The target, a venom toxin from Iurida: MKYFIVLCLVSVTLAEEKSACQLHRERELAKEAIPGRLVPECEEDGSYKAMQCHSGGSRFCQCWGEDGTILTAPSTRLTACKCIREKATAEERGKHMVGVFVPDCEPDGTYLKKQCWPSTGHCWCADKDGNKVTEPTRSGVQCE

The starting antibody Fv: VH: QVQLVQSGAEVKKPGSSVKVSCKASGGTIIELVISWVRQAPGQGLEWMGGIDPIDDATNYAQKFQGRVTITADESSAYMELSSLRSEDTAVYYCATPDTRIPSLALAYWGQGTLVTVSS VL: DIQMTQSPSTLSASVGDRVTITCRASQNIDDDLAWYQQKPGKAPNLLIYKADTLQTGVPSRFSGSGSGTEFTLTISSLQPDDLATYYCQQYYRPLTFGQGTKVEVK

A model of the two together, with the target as the first chain:
Amino acid sequence: MKYFIVLCLVSVTLAEEKSACQLHRERELAKEAIPGRLVPECEEDGSYKAMQCHSGGSRFCQCWGEDGTILTAPSTRLTACKCIREKATAEERGKHMVGVFVPDCEPDGTYLKKQCWPSTGHCWCADKDGNKVTEPTRSGVQCE
Amino acid sequence: QVQLVQSGAEVKKPGSSVKVSCKASGGTIIELVISWVRQAPGQGLEWMGGIDPIDDATNYAQKFQGRVTITADESSAYMELSSLRSEDTAVYYCATPDTRIPSLALAYWGQGTLVTVSS
Amino acid sequence: DIQMTQSPSTLSASVGDRVTITCRASQNIDDDLAWYQQKPGKAPNLLIYKADTLQTGVPSRFSGSGSGTEFTLTISSLQPDDLATYYCQQYYRPLTFGQGTKVEVK
Repeated sequence: MKYFIVLCLVSVTLAEEKSACQLHRERELAKEAIPGRLVPECEEDGSYKAMQCHSGGSRFCQCWGEDGTILTAPSTRLTACKCIREKATAEERGKHMVGVFVPDCEPDGTYLKKQCWPSTGHCWCADKDGNKVTEPTRSGVQCE
Repeated sequence: QVQLVQSGAEVKKPGSSVKVSCKASGGTIIELVISWVRQAPGQGLEWMGGIDPIDDATNYAQKFQGRVTITADESSAYMELSSLRSEDTAVYYCATPDTRIPSLALAYWGQGTLVTVSS
Repeated sequence: DIQMTQSPSTLSASVGDRVTITCRASQNIDDDLAWYQQKPGKAPNLLIYKADTLQTGVPSRFSGSGSGTEFTLTISSLQPDDLATYYCQQYYRPLTFGQGTKVEVK
């Protein structure tokens, strides 16, 4: 008696927890491989990985949003997508809010060294991952 | 926007081979997945095969397996069809998906290359 | 290979008519279906991908629906510019096209 009740509850819970990315990945894996089919990669939390690379060549990648929206054209120069993803999110918020900070990104997807927030007049230096390495200031900043 | 440009029309004898080229205007082909599609006069569209130039992955339609070879270099994709017959008289297209859309639908097409096979 | 069967093969219609073209897949293809328009002497043009999503620049009188094995292309009000041959195509497995549907003036 006791054993089958516990098994039923556990089975139901485990069977129903797949993200949009995990379902997308499963659908693509079930299909026959053809040239150009991308099988998306997911994070452990089930969200889409920011950098999605063609399975046969690590040099050709695109940046994707957390929801699977494609943010960039294909590129062999891409090394990071954090800045591009933050920029896309900030630009979307900016449609509804005034003065949103929008980061500036390098063509390889890393952060520009100088970041500025126009509505406040503050600028700072950032590392390639976007961490502030100087305090925000209105008095100008030179980076490097 | 991608613009594909193909090599010119060809007239061939039965038993010979033809090689049609396709290149991207103002760019390289290496970033594009290229499919080849043909259309005989008055007939429908037939997919022949495709290539991903990054890793040279190819796939061929069963009907053309053994007669078609699809290759690419940094500037162009190529389709070679061997042992030509009169039934191979057709317009041959190269086409590519839009890589910014999660779809293999063929968004951009070349102008087509007429290949005529006659005795 | 997945067989794609269109019907009708030829369709006669007047300008302003609602036109519906059907496409049947021999097995499930989810929504991995495209529709193309082709005019004589021209390359095909992509109209719809993922069964129901309009390609950029395609007029809104075109729409697509379906999933699994049954799909439709609808032109809500036929225009002279829409007189062409239409093809469905699956990309679930190695690509295959329907045989085409020619839309003619009645």

The site consisted mostly of loops. The light chain met the toxin's stretch from Lys31 to Arg37, where charged residues flank the nonpolar Ile34 and Pro35. The heavy chain shared that stretch and reached on to the toxin's His54, Phe60, Gln62, Ile70 and Pro74. Numbering is sequential along each chain, not by an antibody scheme. All structures and binding effects here came from computation, not measurement.

## Mutant 1

Heavy-chain Asp52Thr with light-chain Asp32Ser made the antibody bind worse in the prediction. In the parent sequence, meaning the best design so far, heavy-chain Asp52 hydrogen-bonded to the toxin's His54, and light-chain Asp32 formed a salt bridge with its Lys31. The mutant could not be placed reliably, though neutral serine could not have kept that charge pair.

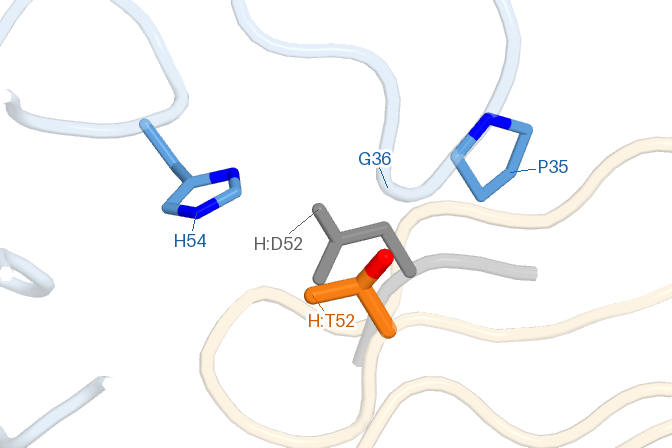
Heavy-chain Asp52Thr near toxin Pro35 and His54, with the old side chain gray, the new one orange and toxin residues blue. Dashes in these pictures mark polar contacts in a single prediction; the description keeps to bonds found in a majority of the models.

## Mutant 2

Heavy-chain Thr99Met/Pro102Gln left the predicted hold on the toxin tighter. Methionine kept threonine's backbone hydrogen bond to toxin Gln62 and its packing against Pro74, and also reached Gly36. Glutamine still lay against toxin Ile70, while adding Trp64 and a hydrogen bond to the Gly68 backbone. Heavy-chain Glu31 gained contacts with toxin Ser75 and Thr76. Longer side chains plausibly filled the site better, though their separate contributions were unclear. Both joined the parent sequence.

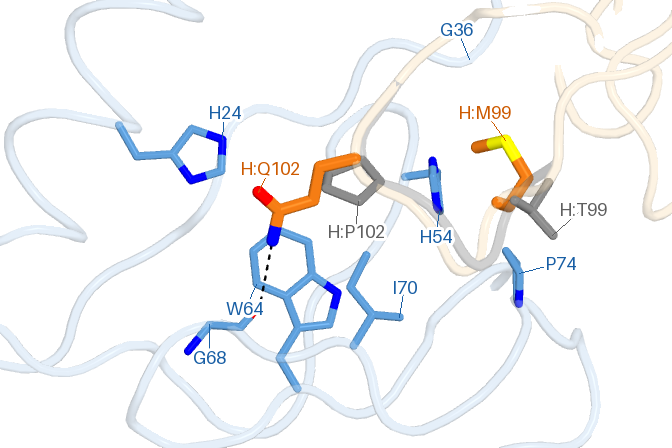
Heavy-chain Thr99Met/Pro102Gln among toxin Gly36, Trp64, Gly68, Ile70 and Pro74.

## Mutant 3

With heavy-chain Leu104Phe and light-chain Asp30Ser/Asp32Tyr/Tyr92His, the antibody was expected to bind far less avidly than the parent sequence. The leucine had rested on toxin Ile34, Gly36 and Arg37, while light-chain Asp32 and Tyr92 held toxin Lys31. No dependable pose emerged to show which change mattered.

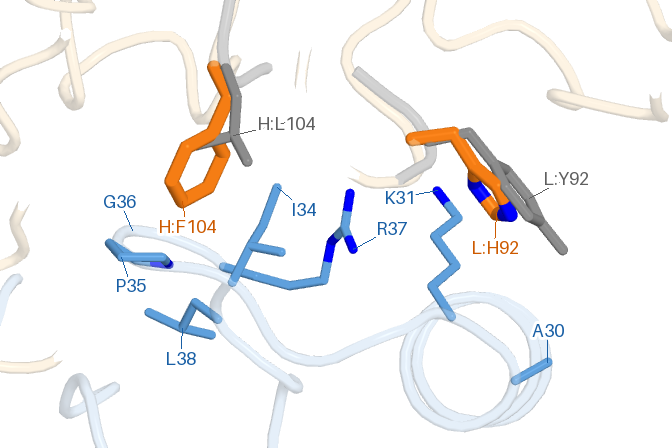
Heavy-chain Leu104Phe and light-chain Tyr92His, overlaid on the parent's pose, near toxin Lys31, Ile34 and Arg37.

## Mutant 4

Heavy-chain Ile54Trp/Gln102Tyr/Leu104Glu with light-chain Arg93Ile worsened predicted binding. The new arrangement was uncertain, but the mutations removed the arginine's salt bridge to toxin Glu32 and put a charge where leucine had covered toxin Ile34. They also enlarged side chains already touching the toxin's Phe60 and Trp64.

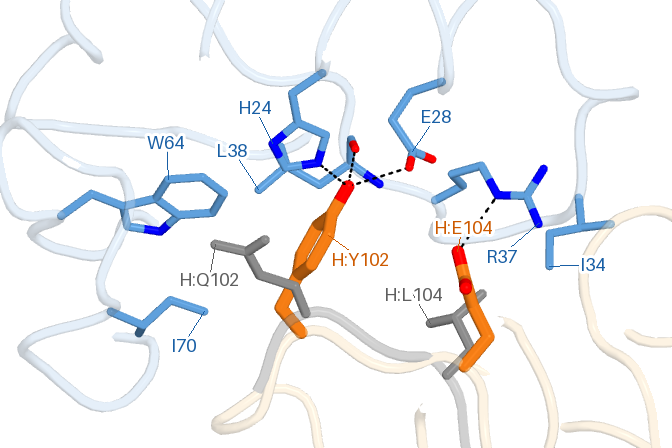
Heavy-chain Gln102Tyr/Leu104Glu near toxin Ile34, Arg37, Trp64 and Ile70.

## Mutant 5

Heavy-chain Gly50Glu/Arg100Val/Gln102Arg with light-chain Tyr91Lys left the modelled hold far looser. New charges replaced a glycine beside toxin Pro35, a glutamine against Trp64 and Ile70, and a tyrosine whose backbone bonded to Arg37. Burying them may have been costly, but there was no trustworthy structure to check.

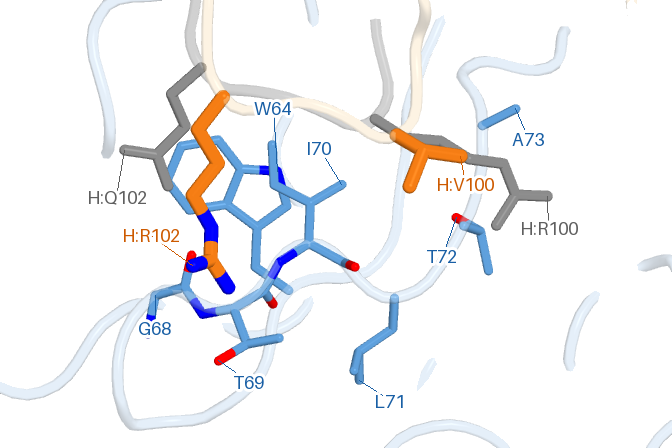
Heavy-chain Arg100Val/Gln102Arg, overlaid on the parent's pose, near toxin Trp64, Ile70 and Ala73.

## Mutant 6

Light-chain Asp32Tyr was predicted to bind far less avidly than the parent sequence. Aspartate had paired with the toxin's positive Lys31, which bulky, neutral tyrosine cannot do in the same way. With the pose unresolved, lost charge, crowding or both could have been responsible.

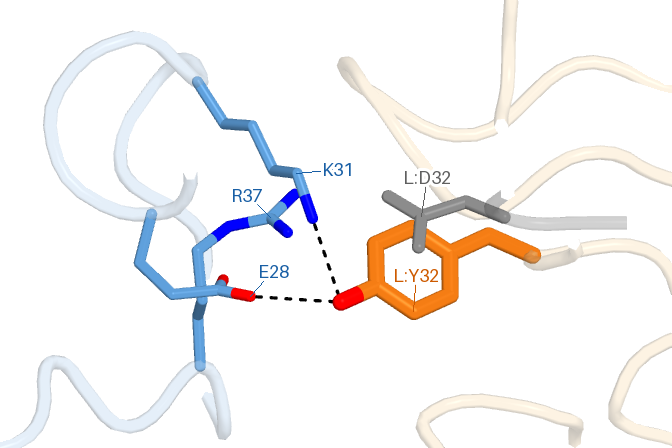
Light-chain Asp32Tyr beside toxin Glu28, Lys31 and Arg37.

## Mutant 7

Heavy-chain Met99Phe made computed binding worse. The ring kept contact with toxin Gly36 and Pro74 and added His54 and Phe60, but the backbone hydrogen bond to Gln62 disappeared. Heavy-chain Asp55 also lost its bond to toxin Ser55. A rigid ring perhaps displaced the loop where flexible methionine had fitted.

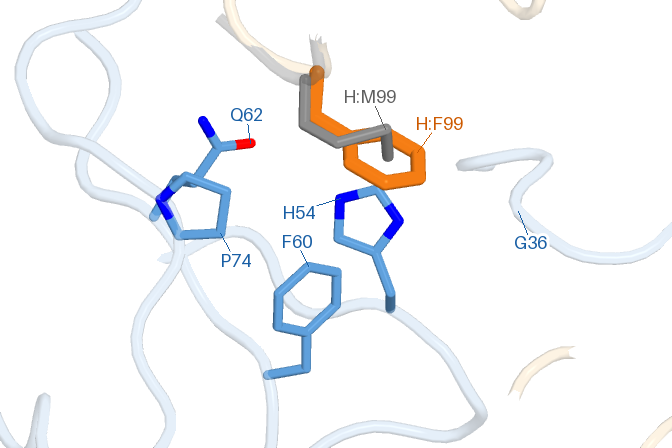
Heavy-chain Met99Phe among toxin His54, Phe60, Gln62 and Pro74.

## Mutant 8

Heavy-chain Asp52Tyr/Met99Tyr/Arg100Asn/Ile101Val loosened the predicted hold. Heavy-chain Tyr52 traded a hydrogen bond to toxin Ser55 for packing against Pro35, Gly36, His54 and Phe60. However, a ring at position 99 again went with loss of the bond to toxin Gln62, and asparagine only grazed toxin Ala73, where arginine had packed.

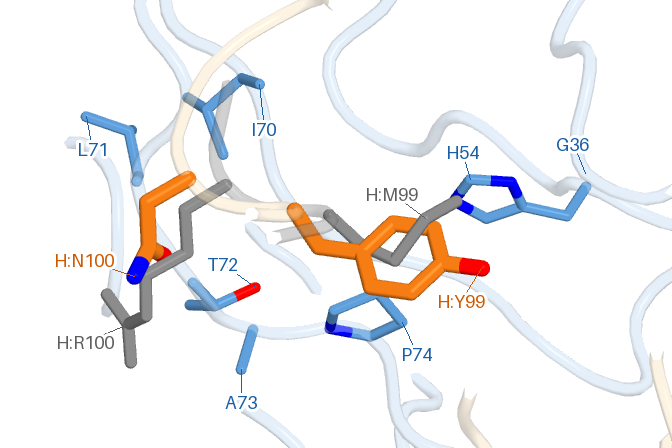
Heavy-chain Met99Tyr/Arg100Asn near toxin His54, Ala73 and Pro74.

## Mutant 9

Heavy-chain Asp55Tyr/Leu104Asn with light-chain Tyr92Pro/Arg93Lys was expected to bind far less avidly. The original residues had engaged toxin Ser55 and much of the stretch from Lys31 to Arg37. Their replacements could not be positioned with confidence, but polar asparagine mimics leucine's packing poorly, and proline may have reshaped the light-chain loop.

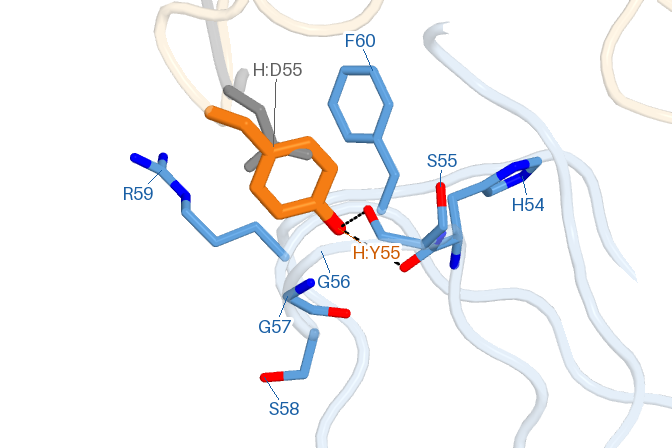
Heavy-chain Asp55Tyr beside the toxin loop from His54 to Phe60.

## Mutant 10

Heavy-chain Val33Thr/Leu104Phe with light-chain Asp30Phe/Tyr92Gln made predicted binding far worse. The valine, leucine and tyrosine had together covered toxin Lys31 and Ile34 through Arg37. Disturbing that fit was a plausible cause, although no clear binding mode was found.

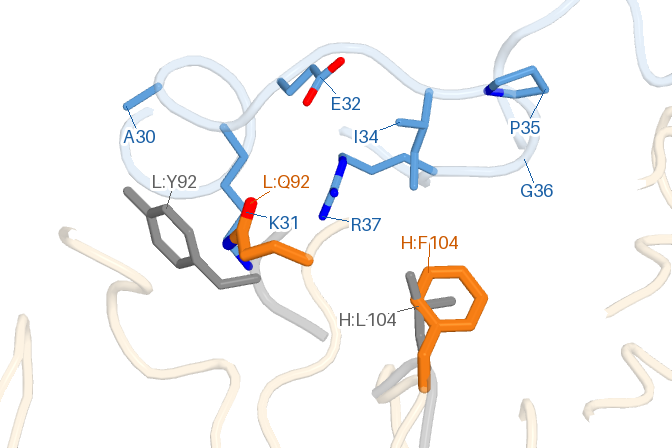
Heavy-chain Leu104Phe and light-chain Tyr92Gln near toxin Lys31, Ile34 and Arg37.

## Mutant 11

Heavy-chain Asp55Ala left the predicted hold about as it was, and the parent sequence stayed. Aspartate had packed against toxin Ser55 and hydrogen-bonded to it, whereas alanine hardly reached it. That bond apparently offered little net benefit, perhaps because water could satisfy the same groups.

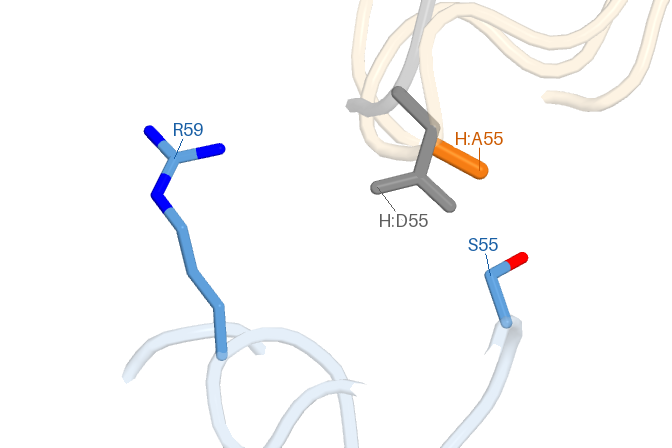
Heavy-chain Asp55Ala beside toxin Ser55 and Arg59.

## Mutant 12

With heavy-chain Asp55Val, the antibody was expected to bind far more avidly, and it became the parent sequence. Valine gave up the hydrogen bond but packed against toxin His54 and Ser55. Heavy-chain Asp52 gained contacts with toxin His54 and Phe60, and heavy-chain Asn59 bonded to toxin Glu32. Since alanine had removed the charge without benefit, valine's compact nonpolar bulk probably made the difference.

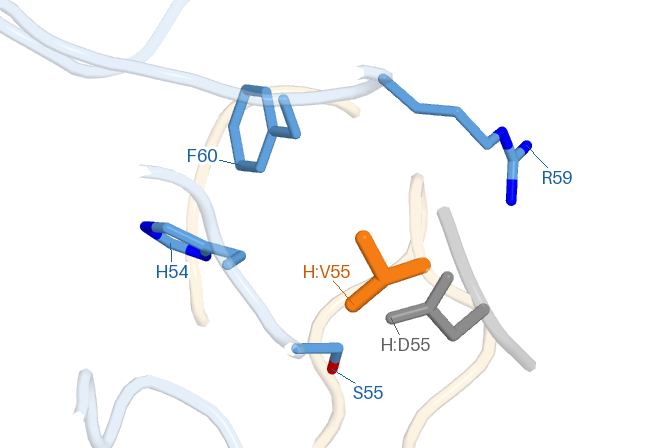
Heavy-chain Asp55Val near toxin His54, Ser55 and Phe60.

## Mutant 13

Heavy-chain Glu31Asp/Asn59Leu/Gln102Glu with light-chain Asp32Asn made modelled binding worse. Heavy-chain Glu102 left toxin Trp64, Gly68 and Ile70 to bond with His24, close to the like charge of Glu28. The shorter heavy-chain Asp31 lost toxin Ser75 and Thr76, and the light-chain salt bridge to toxin Lys31 became a hydrogen bond. Any of these could have contributed.

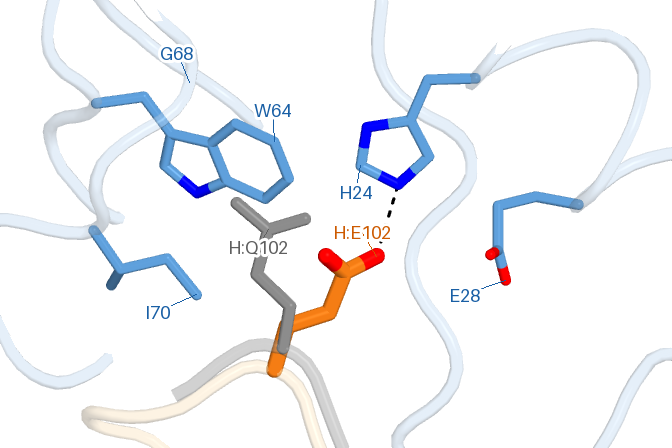
Heavy-chain Gln102Glu among toxin His24, Glu28, Trp64 and Ile70.

## Mutant 14

Heavy-chain Asp52Leu/Ala57Ser/Arg100Thr/Leu106Phe tightened the predicted hold, and all four entered the parent sequence. The new leucine kept aspartate's contact with toxin Phe60 but not those with Pro35 and His54. Threonine retained toxin Ala73, serine only brushed the surface, and phenylalanine made no lasting contact. The contacts alone did not explain the gain.

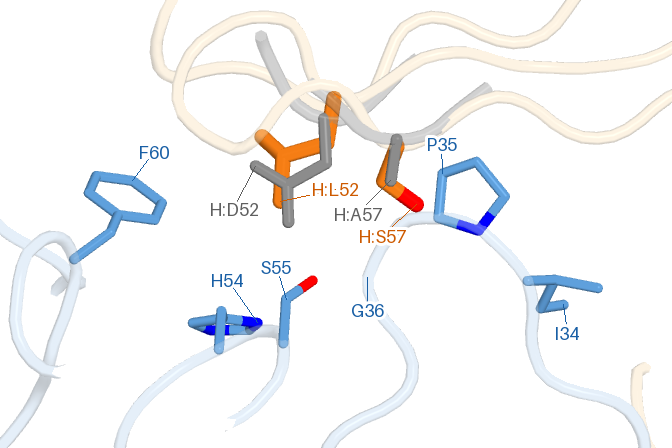
Heavy-chain Asp52Leu/Ala57Ser near toxin Pro35, His54, Ser55 and Phe60.

## Mutant 15

The heavy-chain reversion Leu52Asp was predicted to bind less avidly than the parent sequence. Aspartate touched toxin Pro35 as well as Phe60, and heavy-chain Glu31 regained toxin Ser75 and Thr76. Leucine thus did better with fewer contacts, probably because it was easier to bury beside an aromatic ring than a charge was.

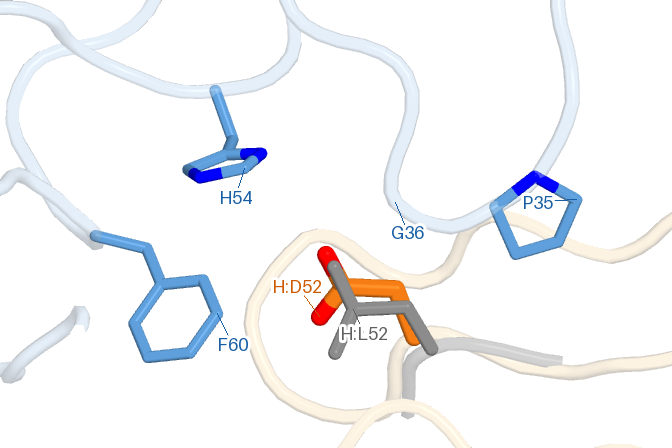
Heavy-chain Leu52Asp near toxin Pro35, His54 and Phe60.

## Mutant 16

Heavy-chain Glu31Val/Val55His/Leu104Asp with light-chain Pro94Leu worsened computed binding. Histidine bonded to the toxin backbone at Ser55 and Ser58 but lost valine's packing on Phe60. Aspartate formed a salt bridge with toxin Arg37 but left Gly36, and light-chain Leu94 only skimmed toxin Glu32 and Ile34, where proline had nestled. The new polar bonds seemingly did not repay the lost packing.

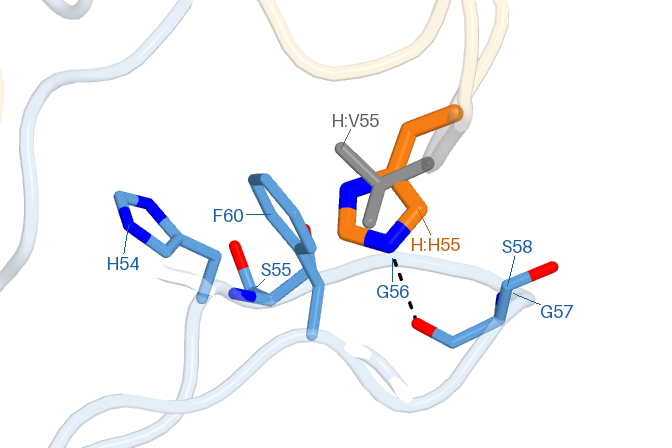
Heavy-chain Val55His beside toxin His54, Ser55, Ser58 and Phe60.

## Mutant 17

Heavy-chain Ile29Ala with light-chain Gln55His left the predicted hold essentially unchanged. Neither position made steady contact with the toxin before or after, and the mutations were not kept.

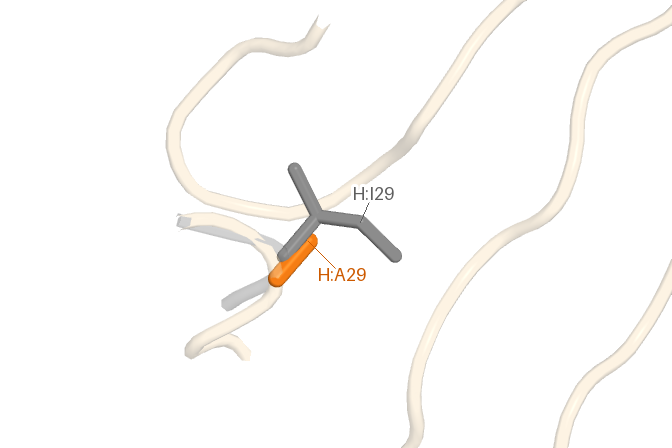
Heavy-chain Ile29Ala, with no toxin residue close enough to draw.

## What the toxin asked of a binder

The best design was mutant 14, predicted to bind far better than the start. It carried heavy-chain Asp52Leu/Asp55Val/Ala57Ser/Thr99Met/Arg100Thr/Pro102Gln/Leu106Phe.

Its sequence: VH: QVQLVQSGAEVKKPGSSVKVSCKASGGTIIELVISWVRQAPGQGLEWMGGILPIVDSTNYAQKFQGRVTITADESSAYMELSSLRSEDTAVYYCATPDMTIQSLAFAYWGQGTLVTVSS VL: DIQMTQSPSTLSASVGDRVTITCRASQNIDDDLAWYQQKPGKAPNLLIYKADTLQTGVPSRFSGSGSGTEFTLTISSLQPDDLATYYCQQYYRPLTFGQGTKVEVK

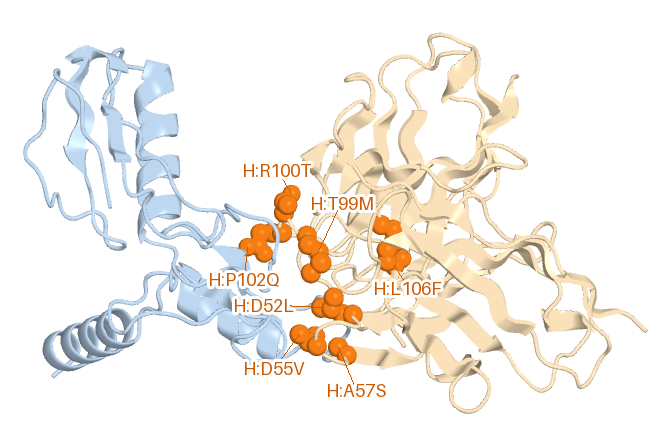
The final complex, with the toxin pale blue, the antibody pale orange and side chains changed from the start as orange spheres.

The predictions favored medium-sized nonpolar side chains facing the toxin's loop from His54 to Phe60. Single mutations supported heavy-chain Leu52 and Val55, which sat alongside heavy-chain Ile54. They also favored flexible heavy-chain Met99, with its backbone bond to toxin Gln62, and acidic light-chain Asp32 opposite toxin Lys31.

On the weaker evidence of combined mutations, the predictions preferred neutral, polar heavy-chain Gln102 against toxin Trp64 and Ile70, with aliphatic heavy-chain Leu104 and aromatic light-chain Tyr92 along the toxin's Lys31 to Arg37 stretch. They argued against rings at heavy-chain 99 or light-chain 32, aspartate at heavy-chain 52 or 55, and trading snug nonpolar packing for extra polar bonds.